Designing a minibinder for a Martelella heme-degrading domain

The target is a heme-degrading domain-containing protein from Martelella.

Target sequence: MSERLEQIARLEEERQALTLPAFNADIAWAIGTHIRDRASAEKFPIAIEVSGIGGRLFFASMPGASPDNAEWIRRKRNVVERFFESSLLVTLRCDERGRKIPEQFKLSEADFVHSGGGVAIRTKDSGFVGCVTVSGLTQYQDHTLGADALRALIASWK

Starting binder: SRKERKKRYREIIEILRHLIFEAYYMLDDMEREGIDDPALAALLEYLIDVFFEEIHALNRAIQ

All structures and outcomes here are computed predictions, and experiments might show something different.

Binder R32, in helix 1, hydrogen bonds to the backbone of target R97 and rests against target R99, close to both positive charges. Does R32→K improve or worsen binding? Neither; the prediction is neutral, so the starting design remains the baseline, the best design so far, on which each mutant is built. Lysine gives up the packing but keeps the hydrogen bond and the charge, which probably explains the tie.

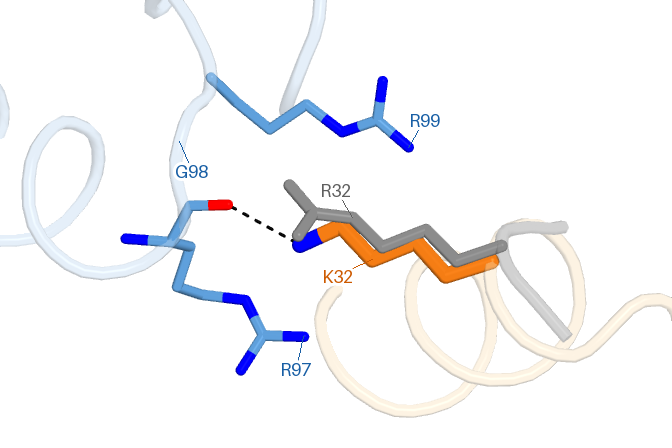
R32→K beside target R97, G98 and R99, with the old side chain gray, the new one orange and target residues blue. Throughout, dashed lines are the polar contacts of just the one model drawn; some don't hold up in repeat predictions, and the text doesn't count them.

Binder Y25 lies against target R97 and Q104, binder H56 in helix 2 touches target F84, and the binder's terminal Q63 hydrogen bonds to the backbone of target S126. Where does Y25→N + H56→Y + Q63→N land relative to the baseline? Above it in predicted binding, and all three substitutions carry forward. N25 adds hydrogen bonds to target R97 and Q104. Y56 keeps the F84 contact and bonds to the backbone of target R82, while N63 bonds to target S126 and the F128 backbone. Better placed polar groups may explain the gain, though no single substitution can take the credit.

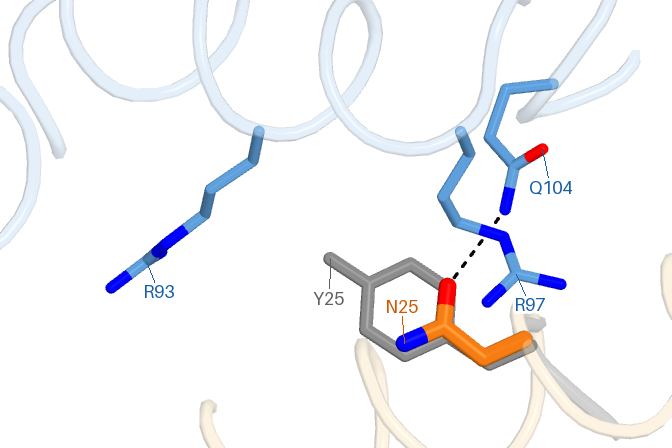
Y25→N with target R93, R97 and Q104.

Binder R17, in helix 1, forms a salt bridge with target E85 but sits near the like charges of target R15 and R122. What does R17→E do to the strength of the complex? It weakens it greatly in the prediction, so arginine stays. Glutamate pairs with target R15 and touches target F84, but now faces the negative E85, and binder E14 loses its own bridge to R15. On a patch of mixed charge, a reversal can trade one repulsion for another, and here suiting E85 seems to matter more.

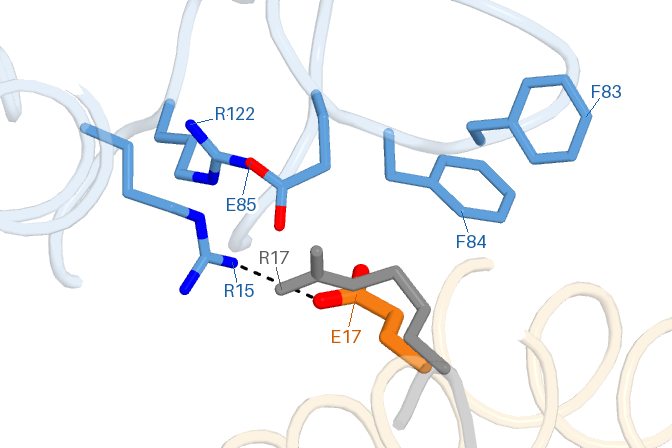
R17→E among target R15, F83, F84, E85 and R122.

In helix 1, binder K3 only grazes target D125, while binder D29 makes a salt bridge with target R97. Does K3→H + D29→Q help or harm? It harms predicted binding badly and is dropped. The mutant cannot be placed reliably on the target, so its contacts are unknown. Losing the negative charge opposite R97 is a plausible cause, but the histidine may also contribute.

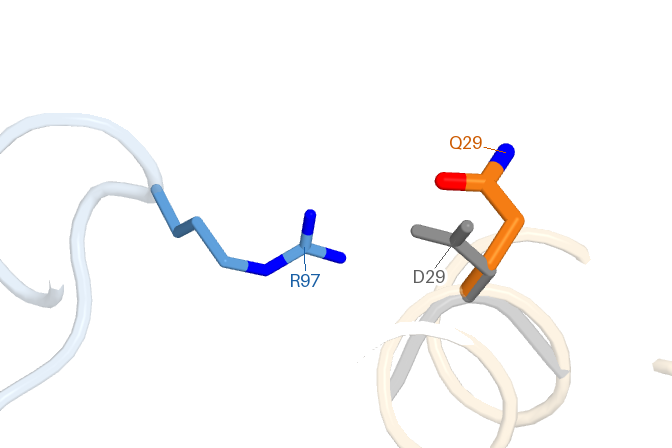
D29→Q beside target R97, with the mutant laid onto the earlier design's pose.

Binder L16, in helix 1, makes no lasting contact with the target. Is L16→D worth making? Probably, yes: a gain in binding is predicted, and this mutant becomes the baseline. Aspartate does not engage the target either, but binder I13 and R17 now settle against target F84, and R17 bonds to its backbone. The effect looks indirect, perhaps a small shift in how the helix sits, or a more negative binder suiting an arginine-rich site.

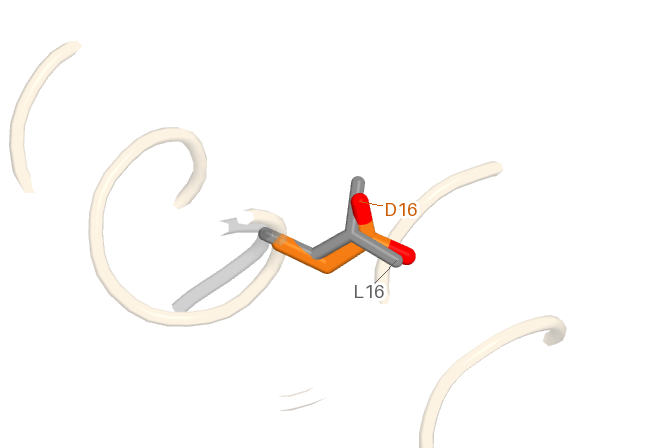
L16→D, with no target residue near enough to be drawn.

Binder N25 lies against target R97 and hydrogen bonds to both it and target Q104. After N25→S, how well does the binder bind? Less well, by prediction, so asparagine stays. Serine keeps the backbone hydrogen bond and the packing with R97, but the side-chain bonds vanish, as does the packing of binder I13 and R17 against target F84. Being polar is apparently not enough, and serine is probably too short to reach the same partners.

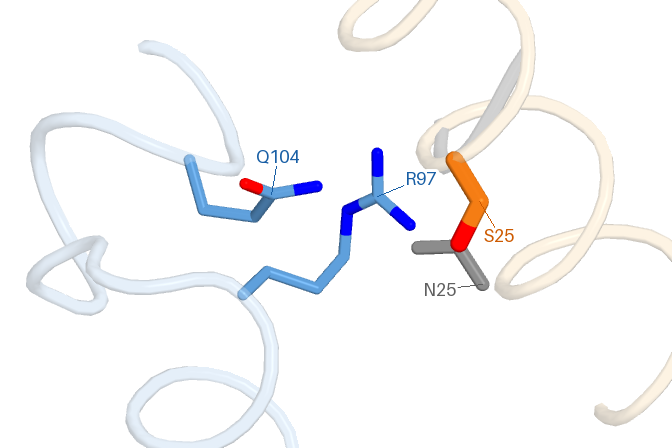
N25→S with target R97 and Q104.

Binder D16 and V50, the latter in helix 2, have no regular target partners, whereas binder N25 bonds to target R97 and Q104. Does D16→L + N25→Y + V50→E improve or worsen binding? It worsens predicted binding sharply, and the baseline stands. Tyrosine leans on R97 and Q104 without asparagine's side-chain hydrogen bonds, while L16 and E50 stay out of the interface. Losing those bonds and undoing the helpful aspartate could both contribute, and the part played by E50 cannot be separated.

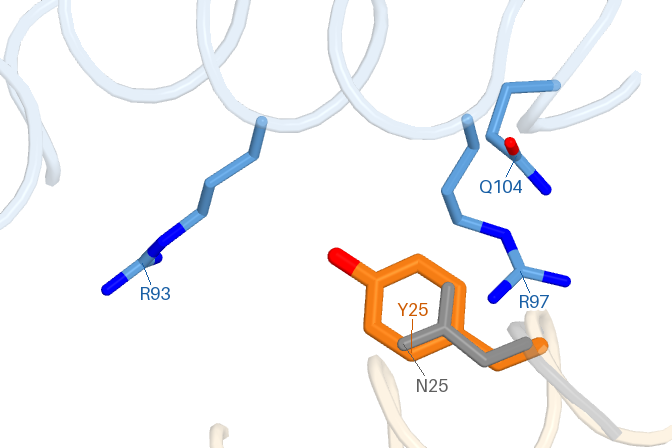
N25→Y with target R93, R97 and Q104.

Binder Y56 touches target R82 and F84 and bonds to the R82 backbone, while binder N63 bonds to target S126 and F128. Where does Y56→W + N63→Y land relative to the baseline? Far below it in the prediction, so neither is kept. Tryptophan rests on target E81 and F84, and the new tyrosine on target V129, but both positions lose their hydrogen bonds. Larger rings seem a poor exchange for those polar contacts, although either substitution could dominate the loss.

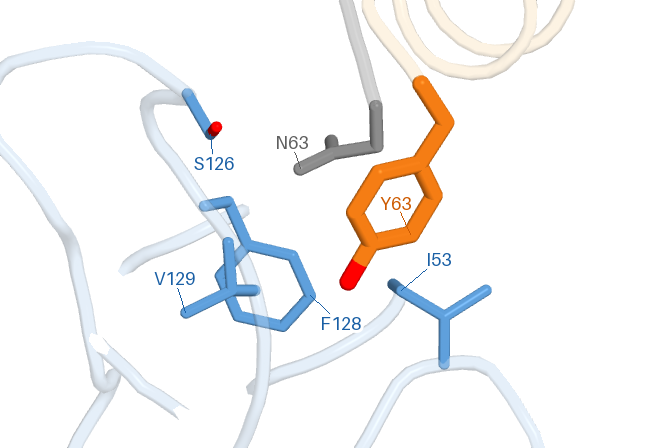
N63→Y near target I53, S126, F128 and V129.

Binder F21, in helix 1, sits against the rings of target F83 and F105, and binder Y56 engages target R82 and F84. What does F21→S + Y56→H do to the strength of the complex? It is predicted to weaken it severely, and the baseline is unchanged. No dependable bound arrangement emerges. Serine cannot cover a hydrophobic patch as phenylalanine does, and the starting design bound in the model with H56, so suspicion falls on position 21 without proof.

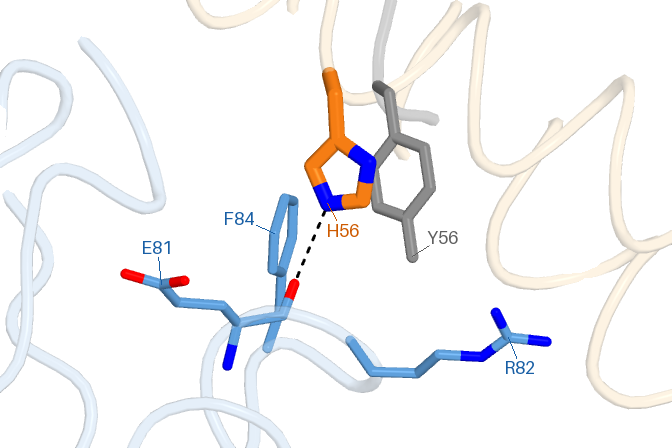
Y56→H beside target E81, R82 and F84.

Binder Y24 in helix 1 contacts target F105, and binder I55 in helix 2 contacts target F84. Does Y24→D + I55→V help or harm? It does great harm to predicted binding and is discarded. The modelled complex is too uncertain to read contacts from. Both substitutions remove nonpolar surface opposite a phenylalanine, and aspartate also brings a charge that is costly to bury, so either or both may be responsible.

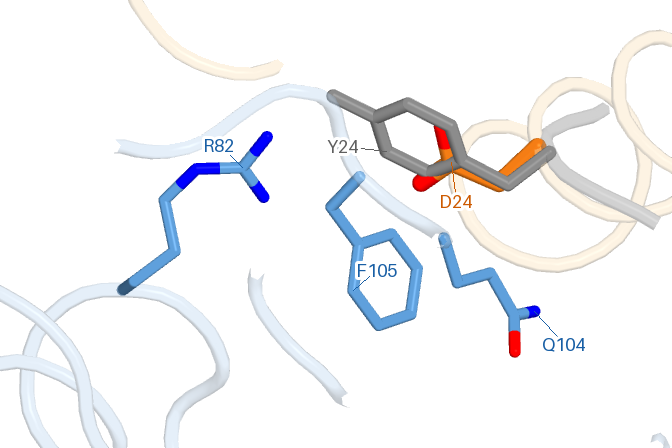
Y24→D near target R82, Q104 and F105.

Binder E14, in helix 1, forms a salt bridge with target R15. Is E14→R worth making? Not for binding; no real change is expected, and glutamate stays. Arginine finds no stable partner on the target, so the bridge is lost. That ion pair appears dispensable, as surface pairs often are when water can satisfy both charges.

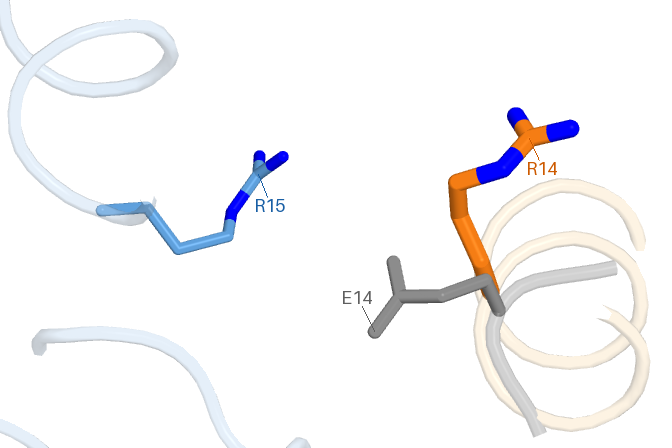
E14→R beside target R15.

Binder N25 hydrogen bonds to target R97 and Q104, and binder R32 to the R97 backbone. After N25→Y + R32→Q, how well does the binder bind? Predicted binding falls, and the baseline holds. Tyrosine again packs without the side-chain hydrogen bonds, and glutamine only brushes target R97 and R99. The thinner network around R97 is a likely cause, consistent with the serine mutant at position 25, though the two substitutions are not tested apart.

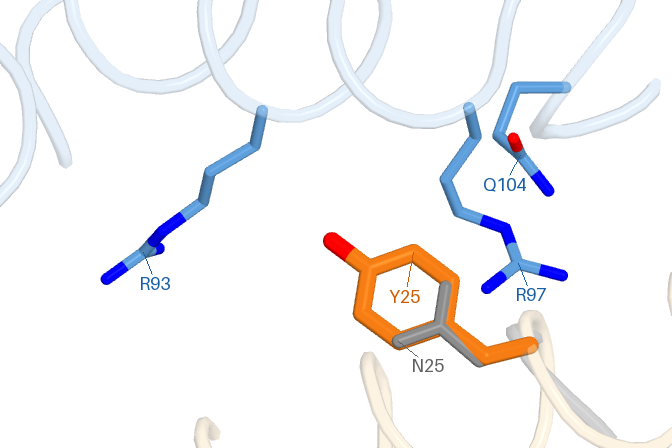
N25→Y alongside target R93, R97 and Q104.

Binder F21 meets target F83 and F105, while binder I55 meets target F84. Does F21→Y + I55→M improve or worsen binding? It improves predicted binding, and the pair joins the baseline. Tyrosine preserves the aromatic contacts, extends to target E85 and R93, and hydrogen bonds to E85. The longer, flexible methionine spans target F83 and F84. Fuller coverage of the hydrophobic patch and a polar bond at its edge may both help, even as binder R10 loses its bonds to the backbone of target K124 and D125.

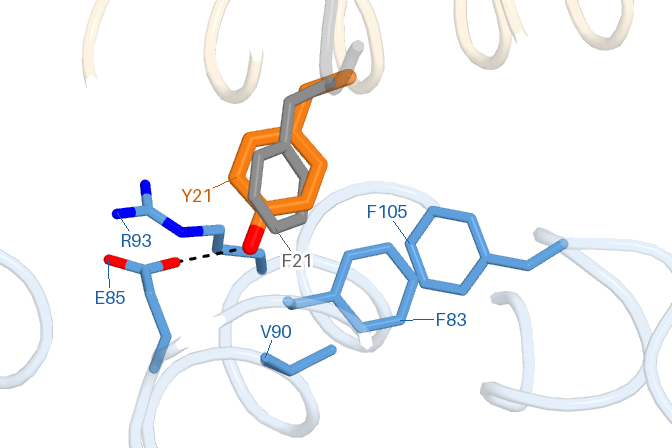
F21→Y among target F83, E85, V90, R93 and F105.

Binder N59, in helix 2, nestles against target F84 and F128 and bonds to the F128 backbone. Where does N59→H land relative to the baseline? On par in the prediction, so asparagine is retained. Histidine reproduces both the packing and the hydrogen bond, which suggests that either polar side chain can do this job.

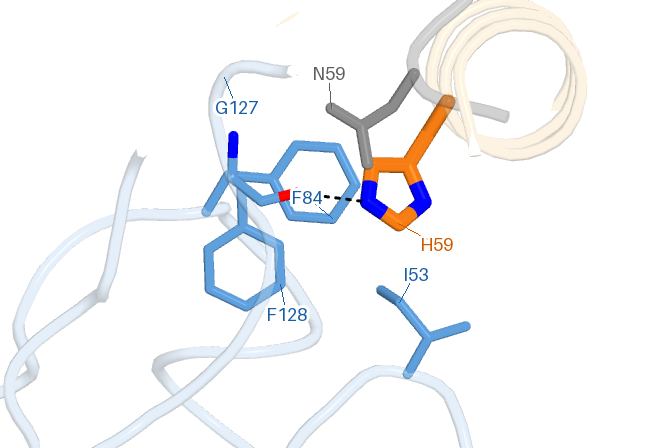
N59→H with target I53, F84, G127 and F128.

Along helix 1, binder K6 scarcely reaches target D125, binder Y24 rests on target F105 and bonds to its backbone, and binder E31 pairs with target R99. What does K6→L + Y24→W + E31→N do to the strength of the complex? It weakens it drastically in the model, and none is adopted. No trustworthy placement remains to inspect. Tryptophan may be too bulky, and asparagine cannot form the salt bridge, but the cause is unresolved.

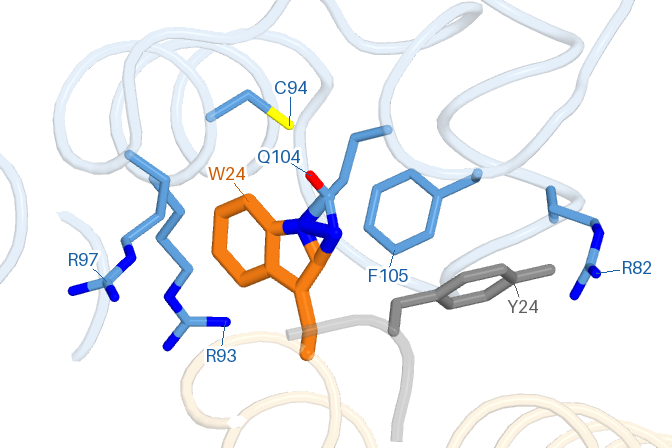
Y24→W near target R82, R93, R97, Q104 and F105.

Binder Y24 offers target F105 both a ring to lie against and a hydrogen bond to its backbone. Does Y24→F help or harm? Neither, really; predicted binding is about the same, and tyrosine stays. Phenylalanine loses the hydrogen bond but keeps the packing, suggesting that the ring matters more than the hydroxyl.

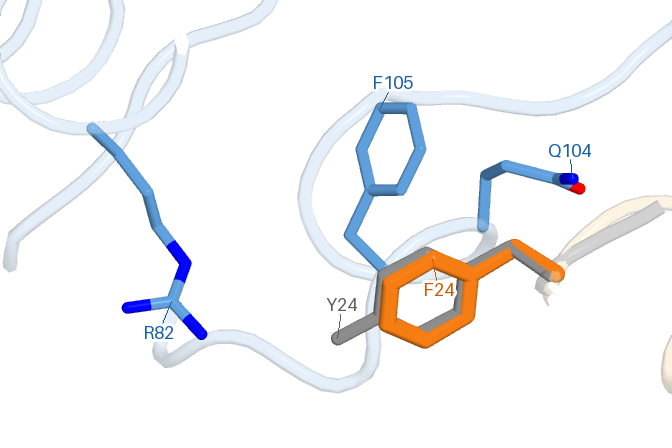
Y24→F with target R82, Q104 and F105.

In the current baseline, binder R32 still bonds to the backbone of target R97 and leans on target R99. Is R32→K worth making in this setting? Not for binding, where no change is expected, so arginine remains. Lysine once more holds the hydrogen bond and lets go of the packing, which therefore seems to contribute little.

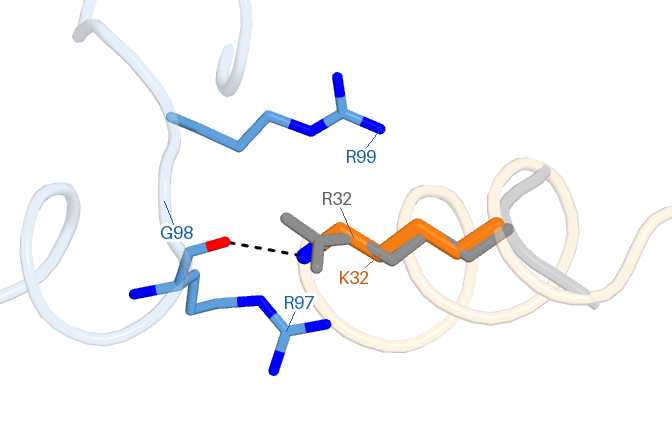
R32→K next to target R97, G98 and R99.

Binder R10, in helix 1, now only skims target K124, D125 and S126, while binder D29 and E31 form salt bridges with target R97 and R99. After R10→M + D29→A + E31→F, how well does the binder bind? Far less well, by prediction, and the mutant is set aside. Methionine lies along target D125, S126 and G127, phenylalanine rests on R99, and alanine has no steady partner. Both salt bridges disappear, and binder Y21 loses its hold on target F83 and E85. The new packing probably cannot replace charge pairing, though the blame cannot be assigned to one substitution.

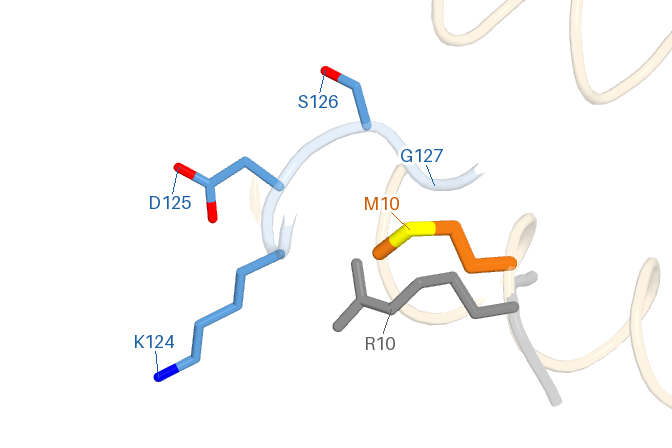
R10→M beside target K124, D125, S126 and G127.

The best design overall carries L16→D + F21→Y + Y25→N + I55→M + H56→Y + Q63→N. It is predicted to bind far better than the starting binder, with a confidently modelled interface.

Final sequence: SRKERKKRYREIIEIDRHLIYEAYNMLDDMEREGIDDPALAALLEYLIDVFFEEMYALNRAIN

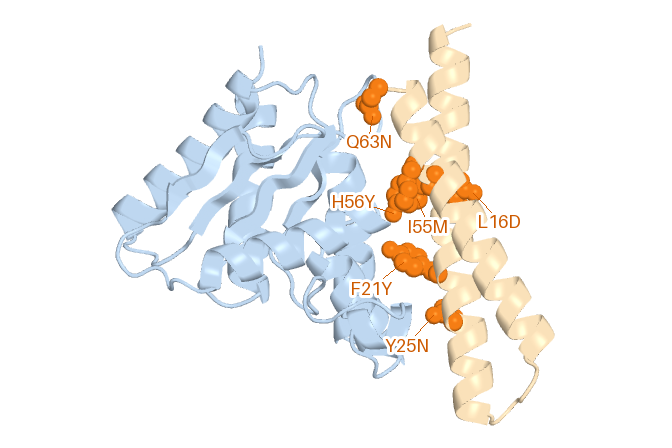
The whole final complex, with the target pale blue, the binder pale orange and side chains that differ from the start shown as orange spheres.

The predictions favor a binder that covers target F83, F84 and F105 with aromatic and hydrophobic side chains. In the best design these include binder Y21, Y24, F52, M55 and Y56, with phenylalanine serving equally at 24. Around that core they favor well-placed hydrogen bonds: asparagine at binder position 25 for target R97 and Q104, asparagine or histidine at 59 for target F128, and asparagine at 63 for target S126 and F128.

For charge, they favor keeping the acidic binder residues D28, D29 and E31 opposite target R97 and R99, binder R17 beside target E85, and aspartate at binder position 16, outside the contact surface. Binder position 14 tolerates arginine and 32 tolerates lysine. The case for binder D28 and F52 rests on contacts alone, and that for positions 21, 29, 31, 55, 56 and 63 on combined substitutions.

The predictions argue against glutamate at binder position 17 and serine at 25. They also disfavor combinations that strip the ring from 21 or 24, remove the acids at 29 or 31, or put bulkier rings in place of the hydrogen-bonding side chains at 24, 25, 56 or 63.